A tryptophan on a loop, beside a stretch of aromatic-rich strands, was the landmark of this site on the target, a DUF3859 domain-containing protein from Bacteroidia. The binder was a 63-residue miniprotein. All structures and outcomes here were computed, with no assay behind any of them.

Target sequence: MPKNKPKIELYSYGIYSKWNNTSKELPKLKEITTKIPIEPEVEFGYVLKIKGAKGQLLDYEIHHPPFKDEDGSIMPPFEGQVLIHSNDWDFFLGDTVWEPYNDKAGEWILITKLQNKEIARKKFILYIP

Starting binder: MSDEADVMLRDRDGESYFITEEQLKNFDVSDLSGYYVLLIRNGMVQRMNKEQLRKYIEALKKQ

Backbone model:
Amino acid sequence: MPKNKPKIELYSYGIYSKWNNTSKELPKLKEITTKIPIEPEVEFGYVLKIKGAKGQLLDYEIHHPPFKDEDGSIMPPFEGQVLIHSNDWDFFLGDTVWEPYNDKAGEWILITKLQNKEIARKKFILYIP
Amino acid sequence: MSDEADVMLRDRDGESYFITEEQLKNFDVSDLSGYYVLLIRNGMVQRMNKEQLRKYIEALKKQ
Repeated sequence: MPKNKPKIELYSYGIYSKWNNTSKELPKLKEITTKIPIEPEVEFGYVLKIKGAKGQLLDYEIHHPPFKDEDGSIMPPFEGQVLIHSNDWDFFLGDTVWEPYNDKAGEWILITKLQNKEIARKKFILYIP
Repeated sequence: MSDEADVMLRDRDGESYFITEEQLKNFDVSDLSGYYVLLIRNGMVQRMNKEQLRKYIEALKKQ
């Protein structure tokens, strides 16, 4: 029986409030959906509630359609690490859709890992309304 | 890993820079290529391009 195992809950997912770059609060859920209309600055993703993992590294990945950066190169999956700061921690993983819009349509796969184990995965379909 | 870092900047070569909002206010984004990640102590990861990062820095300076 595992002891001291972190507790992970996929708390919410879908469309969230527009990112406010002057706020330290997580965005608020507006709609539960995996189908995301491409609109200016639409914010989508999920929130995890993570308990019992303070001080551990969380790995995240966002796999997206093969859109290009400003230099014309295909953007790789968006990935990185974050330190868990609390034993009762809320974590938002998401993205905001920017111009150009037409190459953002398709499958987006959000993945979160802890201790080299996948603890969350969600597929979203971004579409041009 | 710094407990005071507010932002992680990731360049195209995969290098990560963990900095505070105070350090970010003086950062010259023209020296970076790739994409950028806002790391907030409340547990938010938000990708930005250079224009969004520039706007974020301007907002920090006005606080």

That tryptophan, Trp19, initially lay against binder Met44, Gln46, Met48 and Tyr56. The binder's fourth strand ran alongside the target, with Val45 and the nearby loop residue Gly43 making backbone hydrogen bonds to target Phe92.

Round 1 made Q46K in the binder, and the ranking stayed about level. Lysine kept the glutamine's contacts with target Trp19 and Thr96, adding packing against Phe92 and a salt bridge to Glu43 for no net benefit. It was not retained.

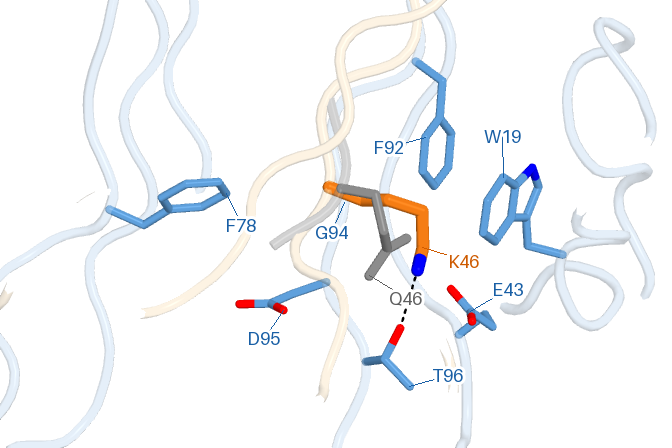
Q46K, with the old side chain gray, the new one orange, and target residues including Trp19, Glu43 and Thr96 blue. Each close-up shows one of several predicted models, with close polar atoms joined by dashes; the description keeps to bonds found in a majority of the models.

G43V, in round 2, was predicted to destabilize the complex. The glycine had bonded to the backbone of target Phe92, and the variant could not be placed reliably. A branched side chain may have crowded this loop or restricted its shape.

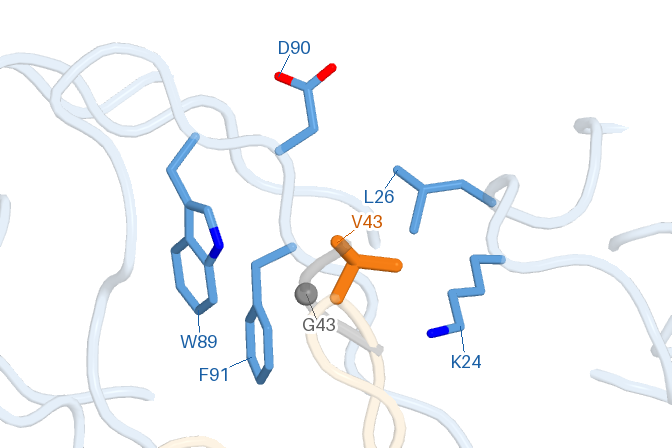
G43V near target Lys24, Leu26, Trp89 and Phe91.

With V45S in round 3, the modelled interaction got weaker. Valine had rested against target Tyr60, Phe91 and Leu93, whereas serine left the binding geometry uncertain. A small hydroxyl group probably suited that hydrophobic patch poorly.

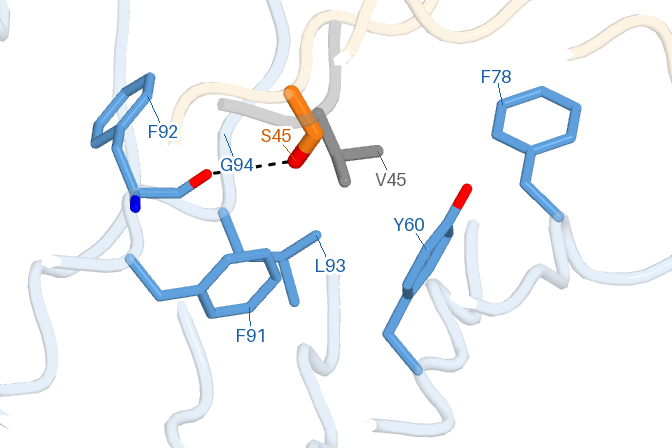
V45S beside target Tyr60, Phe91 and Leu93.

Round 4 combined R10E and Y56E and ranked far worse. In the binder's first strand, Arg10 had bonded to the backbone of target Glu79, while Tyr56 in its second helix had covered target Trp19 and Asn21. No dependable arrangement emerged, and neither mutation could be blamed alone.

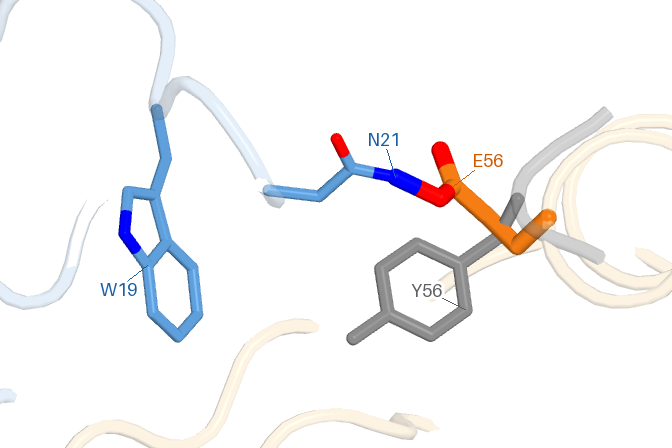
Y56E beside target Trp19 and Asn21.

L38K, I40M and V45L, in round 5, made little difference to the ranking. Binder Lys38 reached the backbone of target Asn21, and Met40 grazed target Ser23. Leucine at 45 kept target Tyr60 and Phe91, exchanged Leu93 for Val82 and lost the Phe92 backbone bond. Gains and losses may have cancelled, and the starting sequence remained the working design.

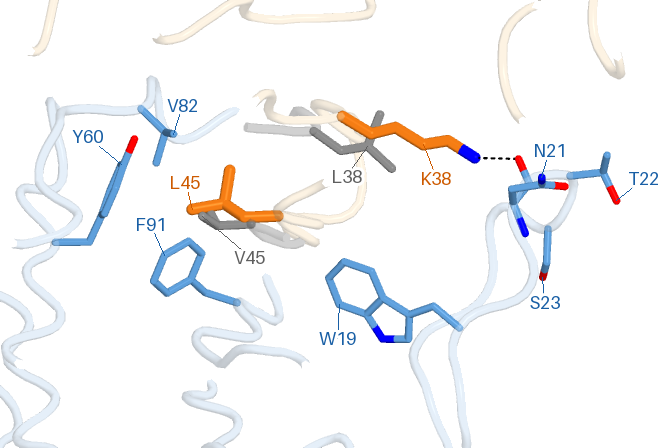
V45L and L38K with target Asn21, Tyr60, Val82 and Phe91.

Round 6 introduced R10Q, L38Q and M44Y, and the modelled interaction got stronger. Binder Tyr44 preserved the methionine's packing against target Trp19, Leu26, Pro27 and Phe92 and added a hydrogen bond to Glu43, as suits a ring tipped with a hydroxyl. On the binder's third strand, where leucine had made no lasting contact, Gln38 engaged target Tyr60, Phe78 and the Glu79 backbone, which position 10 had released. All three were carried forward, their separate contributions unknown.

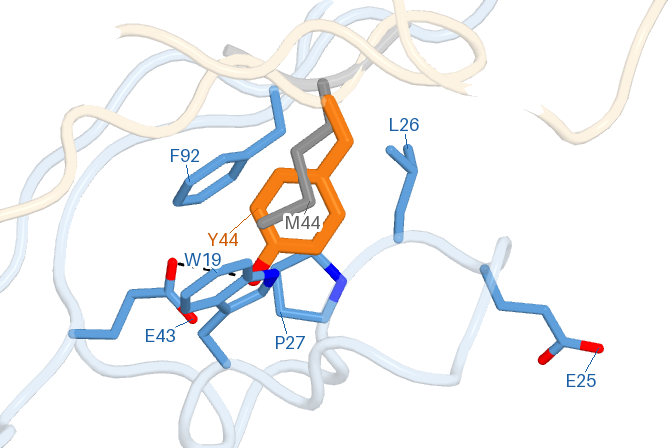
M44Y among target Trp19, Leu26, Pro27, Glu43 and Phe92.

In round 7, L39F with Q46K ranked better and became the working design. Both positions stayed against target Trp19, the lysine bonded to target Thr96, and binder Val45 recovered a backbone bond to target Phe92 lost in the previous round. Since Q46K alone had been neutral, the gain may have depended on the phenylalanine or on the changed surroundings.

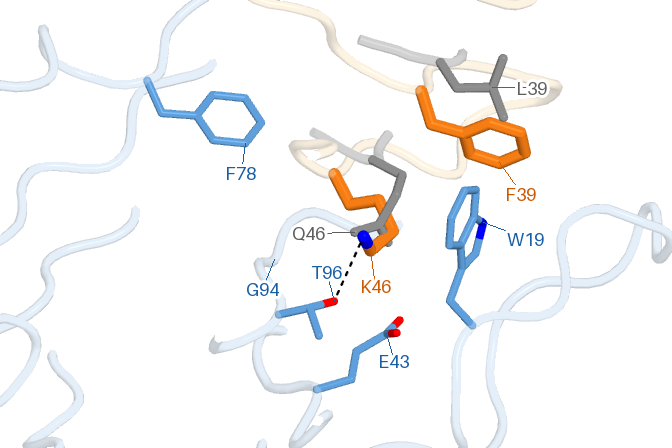
Q46K and L39F near target Trp19, Glu43 and Thr96.

Y36L and R41H, in round 8, were predicted to destabilize the complex greatly. Binder Tyr36, on the third strand, had bonded to target Asp69 and lain against Met75 and Pro76. In a binder loop, Arg41 had held the backbone of target Asn21 and Ser23. The variant had no trustworthy placement, perhaps because both attachments were disturbed at once.

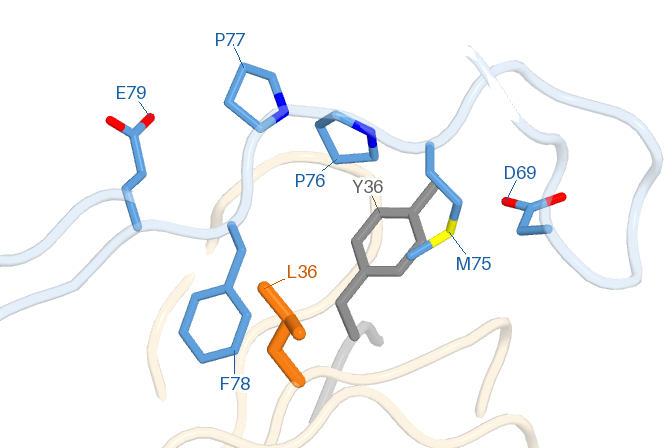
Y36L laid onto the earlier design's pose, near target Asp69, Met75 and Pro76.

Round 9 paired Y36H with V45A and ranked far worse. Histidine lost target Asp69, though it found other partners, including His64 and Phe67. Alanine preserved the strand's backbone bonds but no longer reached target Phe78 or Leu93. Thinner hydrophobic packing and the missing aspartate bond were both plausible causes.

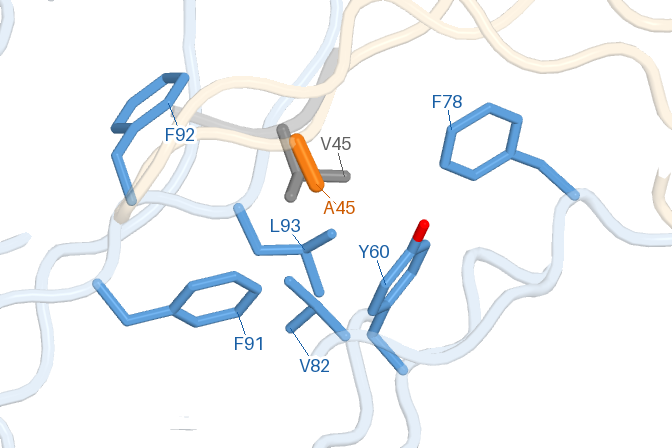
V45A beside target Tyr60, Phe78, Phe91 and Leu93.

After Y44M and K46H in round 10, the modelled interaction was much weaker. Methionine retained only target Trp19 from the tyrosine's broad set of partners, while histidine kept Trp19 and Thr96 and bonded to Glu43. Binder Tyr36 also lost target Asp69 and Pro76, so the damage may have spread beyond the mutated strand.

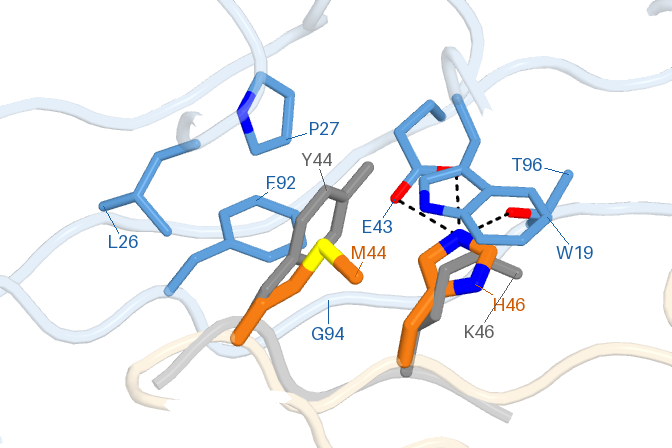
K46H and Y44M among target Trp19, Glu43, Phe92 and Thr96.

Round 11, with E21D, K50L and Y56E in the binder's helices, ranked worse. Position 21 lost a marginal contact, leucine gave up the lysine's contact with target Glu70, and the new glutamate stayed on target Trp19 while bonding to Asn21. Binder Tyr36 again let go of target Asp69, although the cause could not be isolated.

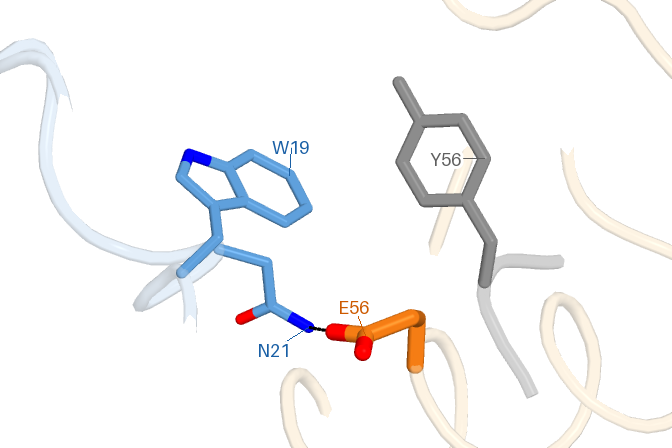
Y56E with target Trp19 and Asn21.

K55E alone, in round 12, was predicted to stabilize the complex and joined the working design. Either side chain at this second-helix position only brushed target Asn21, and binder Asn42 lost a bond to the backbone of target Lys24. The contacts did not explain the improvement.

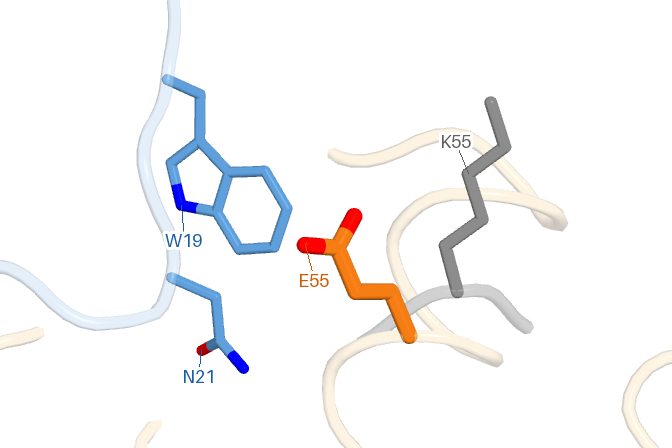
K55E near target Trp19 and Asn21.

Round 13 brought F18Y, R41K and N42D, leaving the ranking essentially unchanged. Tyrosine on the binder's second strand gained a bond to the backbone of target Gln81. In the loop, lysine lost the arginine's bonds to target Asn21 and Ser23, and aspartate lost the asparagine's bond to target Trp89. These changes may have offset one another, and none was kept.

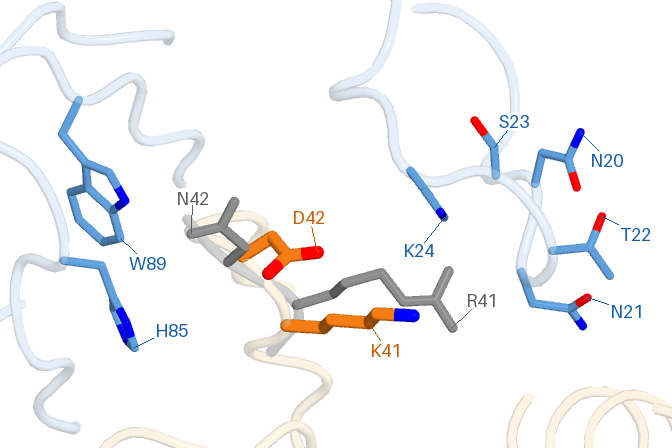
R41K and N42D near target Asn21, Ser23, Lys24 and Trp89.

V7I weakened the modelled interaction in round 14. Neither residue at this first-strand position made lasting contact with the target, yet binder Val45 lost its backbone bonds to target Phe92 and Gly94. The extra bulk may have shifted the binder's own packing and disturbed the strand pairing indirectly.

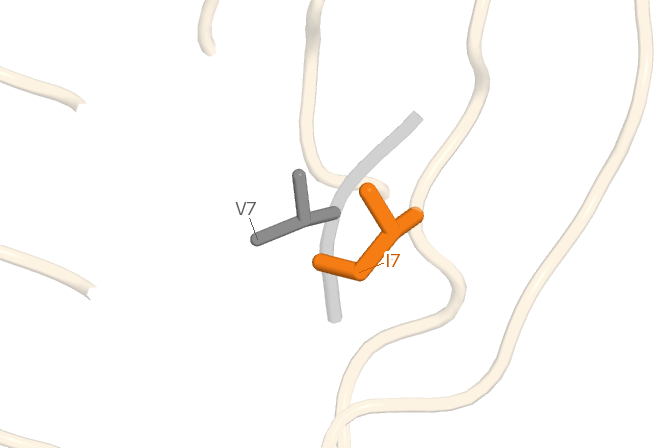
V7I, with no target residue close enough to be drawn.

In round 15, F27Y and R47Y ranked better, and both entered the working design. Binder loop position 27 had no persistent target contact before or after. On the fourth strand, tyrosine surrendered the arginine's salt bridge to target Asp95, kept Phe78 and Trp98 and added Met75, while binder Lys46 settled against Asp95. An aromatic ring plausibly suited these nonpolar neighbours, though it was not tested alone.

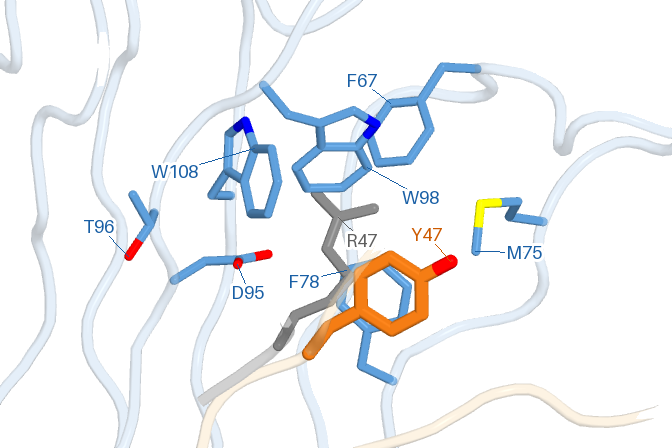
R47Y among target Met75, Phe78, Asp95 and Trp98.

M1Y, Y36M and Y44N, in round 16, were predicted to destabilize the complex. At the binder's N terminus, tyrosine merely skimmed target Leu57 and Leu83, where methionine had packed. Position 36 lost its bond to target Asp69, and the short asparagine at 44 retained only target Leu26. Any of these losses could have contributed.

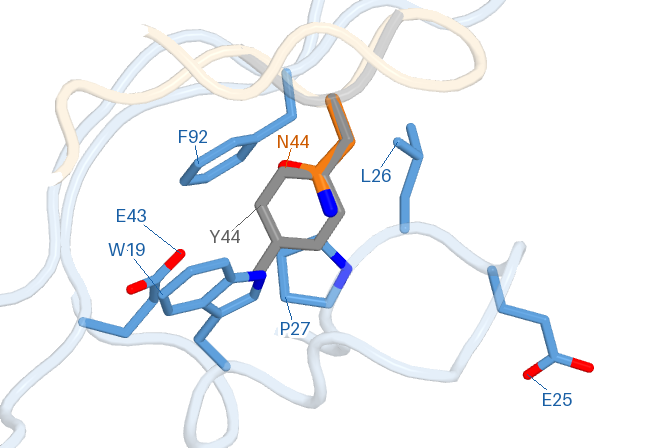
Y44N among target Trp19, Leu26, Pro27, Glu43 and Phe92.

Round 17 tried E4D, F18I and Y47R, and the modelled interaction got much weaker. Binder positions 4 and 18 had little or no target contact to lose. Arginine restored the salt bridge to target Asp95 but gave up Met75, and binder Lys46 lost its packing on target Asp95 and Thr96. This fitted a preference for tyrosine at 47, without excluding indirect effects of the other mutations.

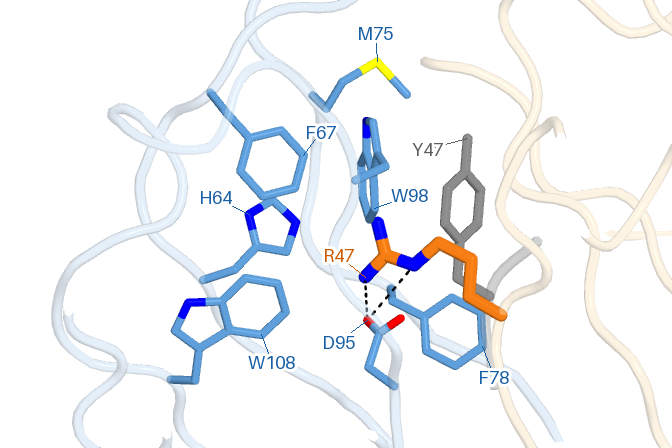
Y47R among target Met75, Phe78, Asp95 and Trp98.

The best design overall was the one from round 15, carrying R10Q, F27Y, L38Q, L39F, M44Y, Q46K, R47Y and K55E. It ranked far better than the start, and its interface was predicted with confidence.

Final binder: MSDEADVMLQDRDGESYFITEEQLKNYDVSDLSGYYVQFIRNGYVKYMNKEQLREYIEALKKQ

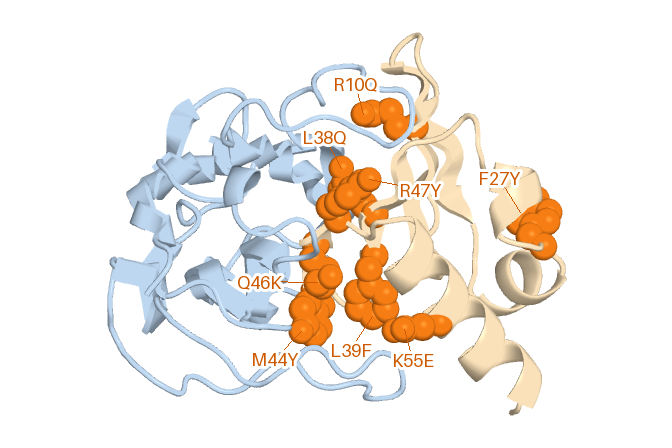
The whole final complex, with the target pale blue, the binder pale orange, and side chains that differ from the start as orange spheres.

The predictions favored a binder strand paired with the backbone of target Phe92 and Gly94, entered through a glycine at 43. Along it, they favored tyrosine at 44 to span target Trp19, Leu26, Pro27 and Phe92 and reach Glu43, a hydrophobic residue at least as large as valine at 45 against target Tyr60 and Phe91, and tyrosine at 47 against target Met75, Phe78 and Trp98. Binder Phe39 and Lys46 added to the cover on target Trp19. On the flanks, the preferred design used hydrogen-bonding side chains: Tyr36 for target Asp69, Gln38 for target Tyr60 and Glu79, and Arg41 for the backbone of target Asn21 and Ser23. Most of these preferences came from grouped mutations and remained inferences. Single mutations supported glutamate at 55 and argued against valine at 43, serine at 45 and isoleucine at 7. Every variant that replaced binder Tyr36, Tyr44, Tyr47 or Tyr56 also ranked worse, and an added salt bridge was no guarantee of stronger predicted binding.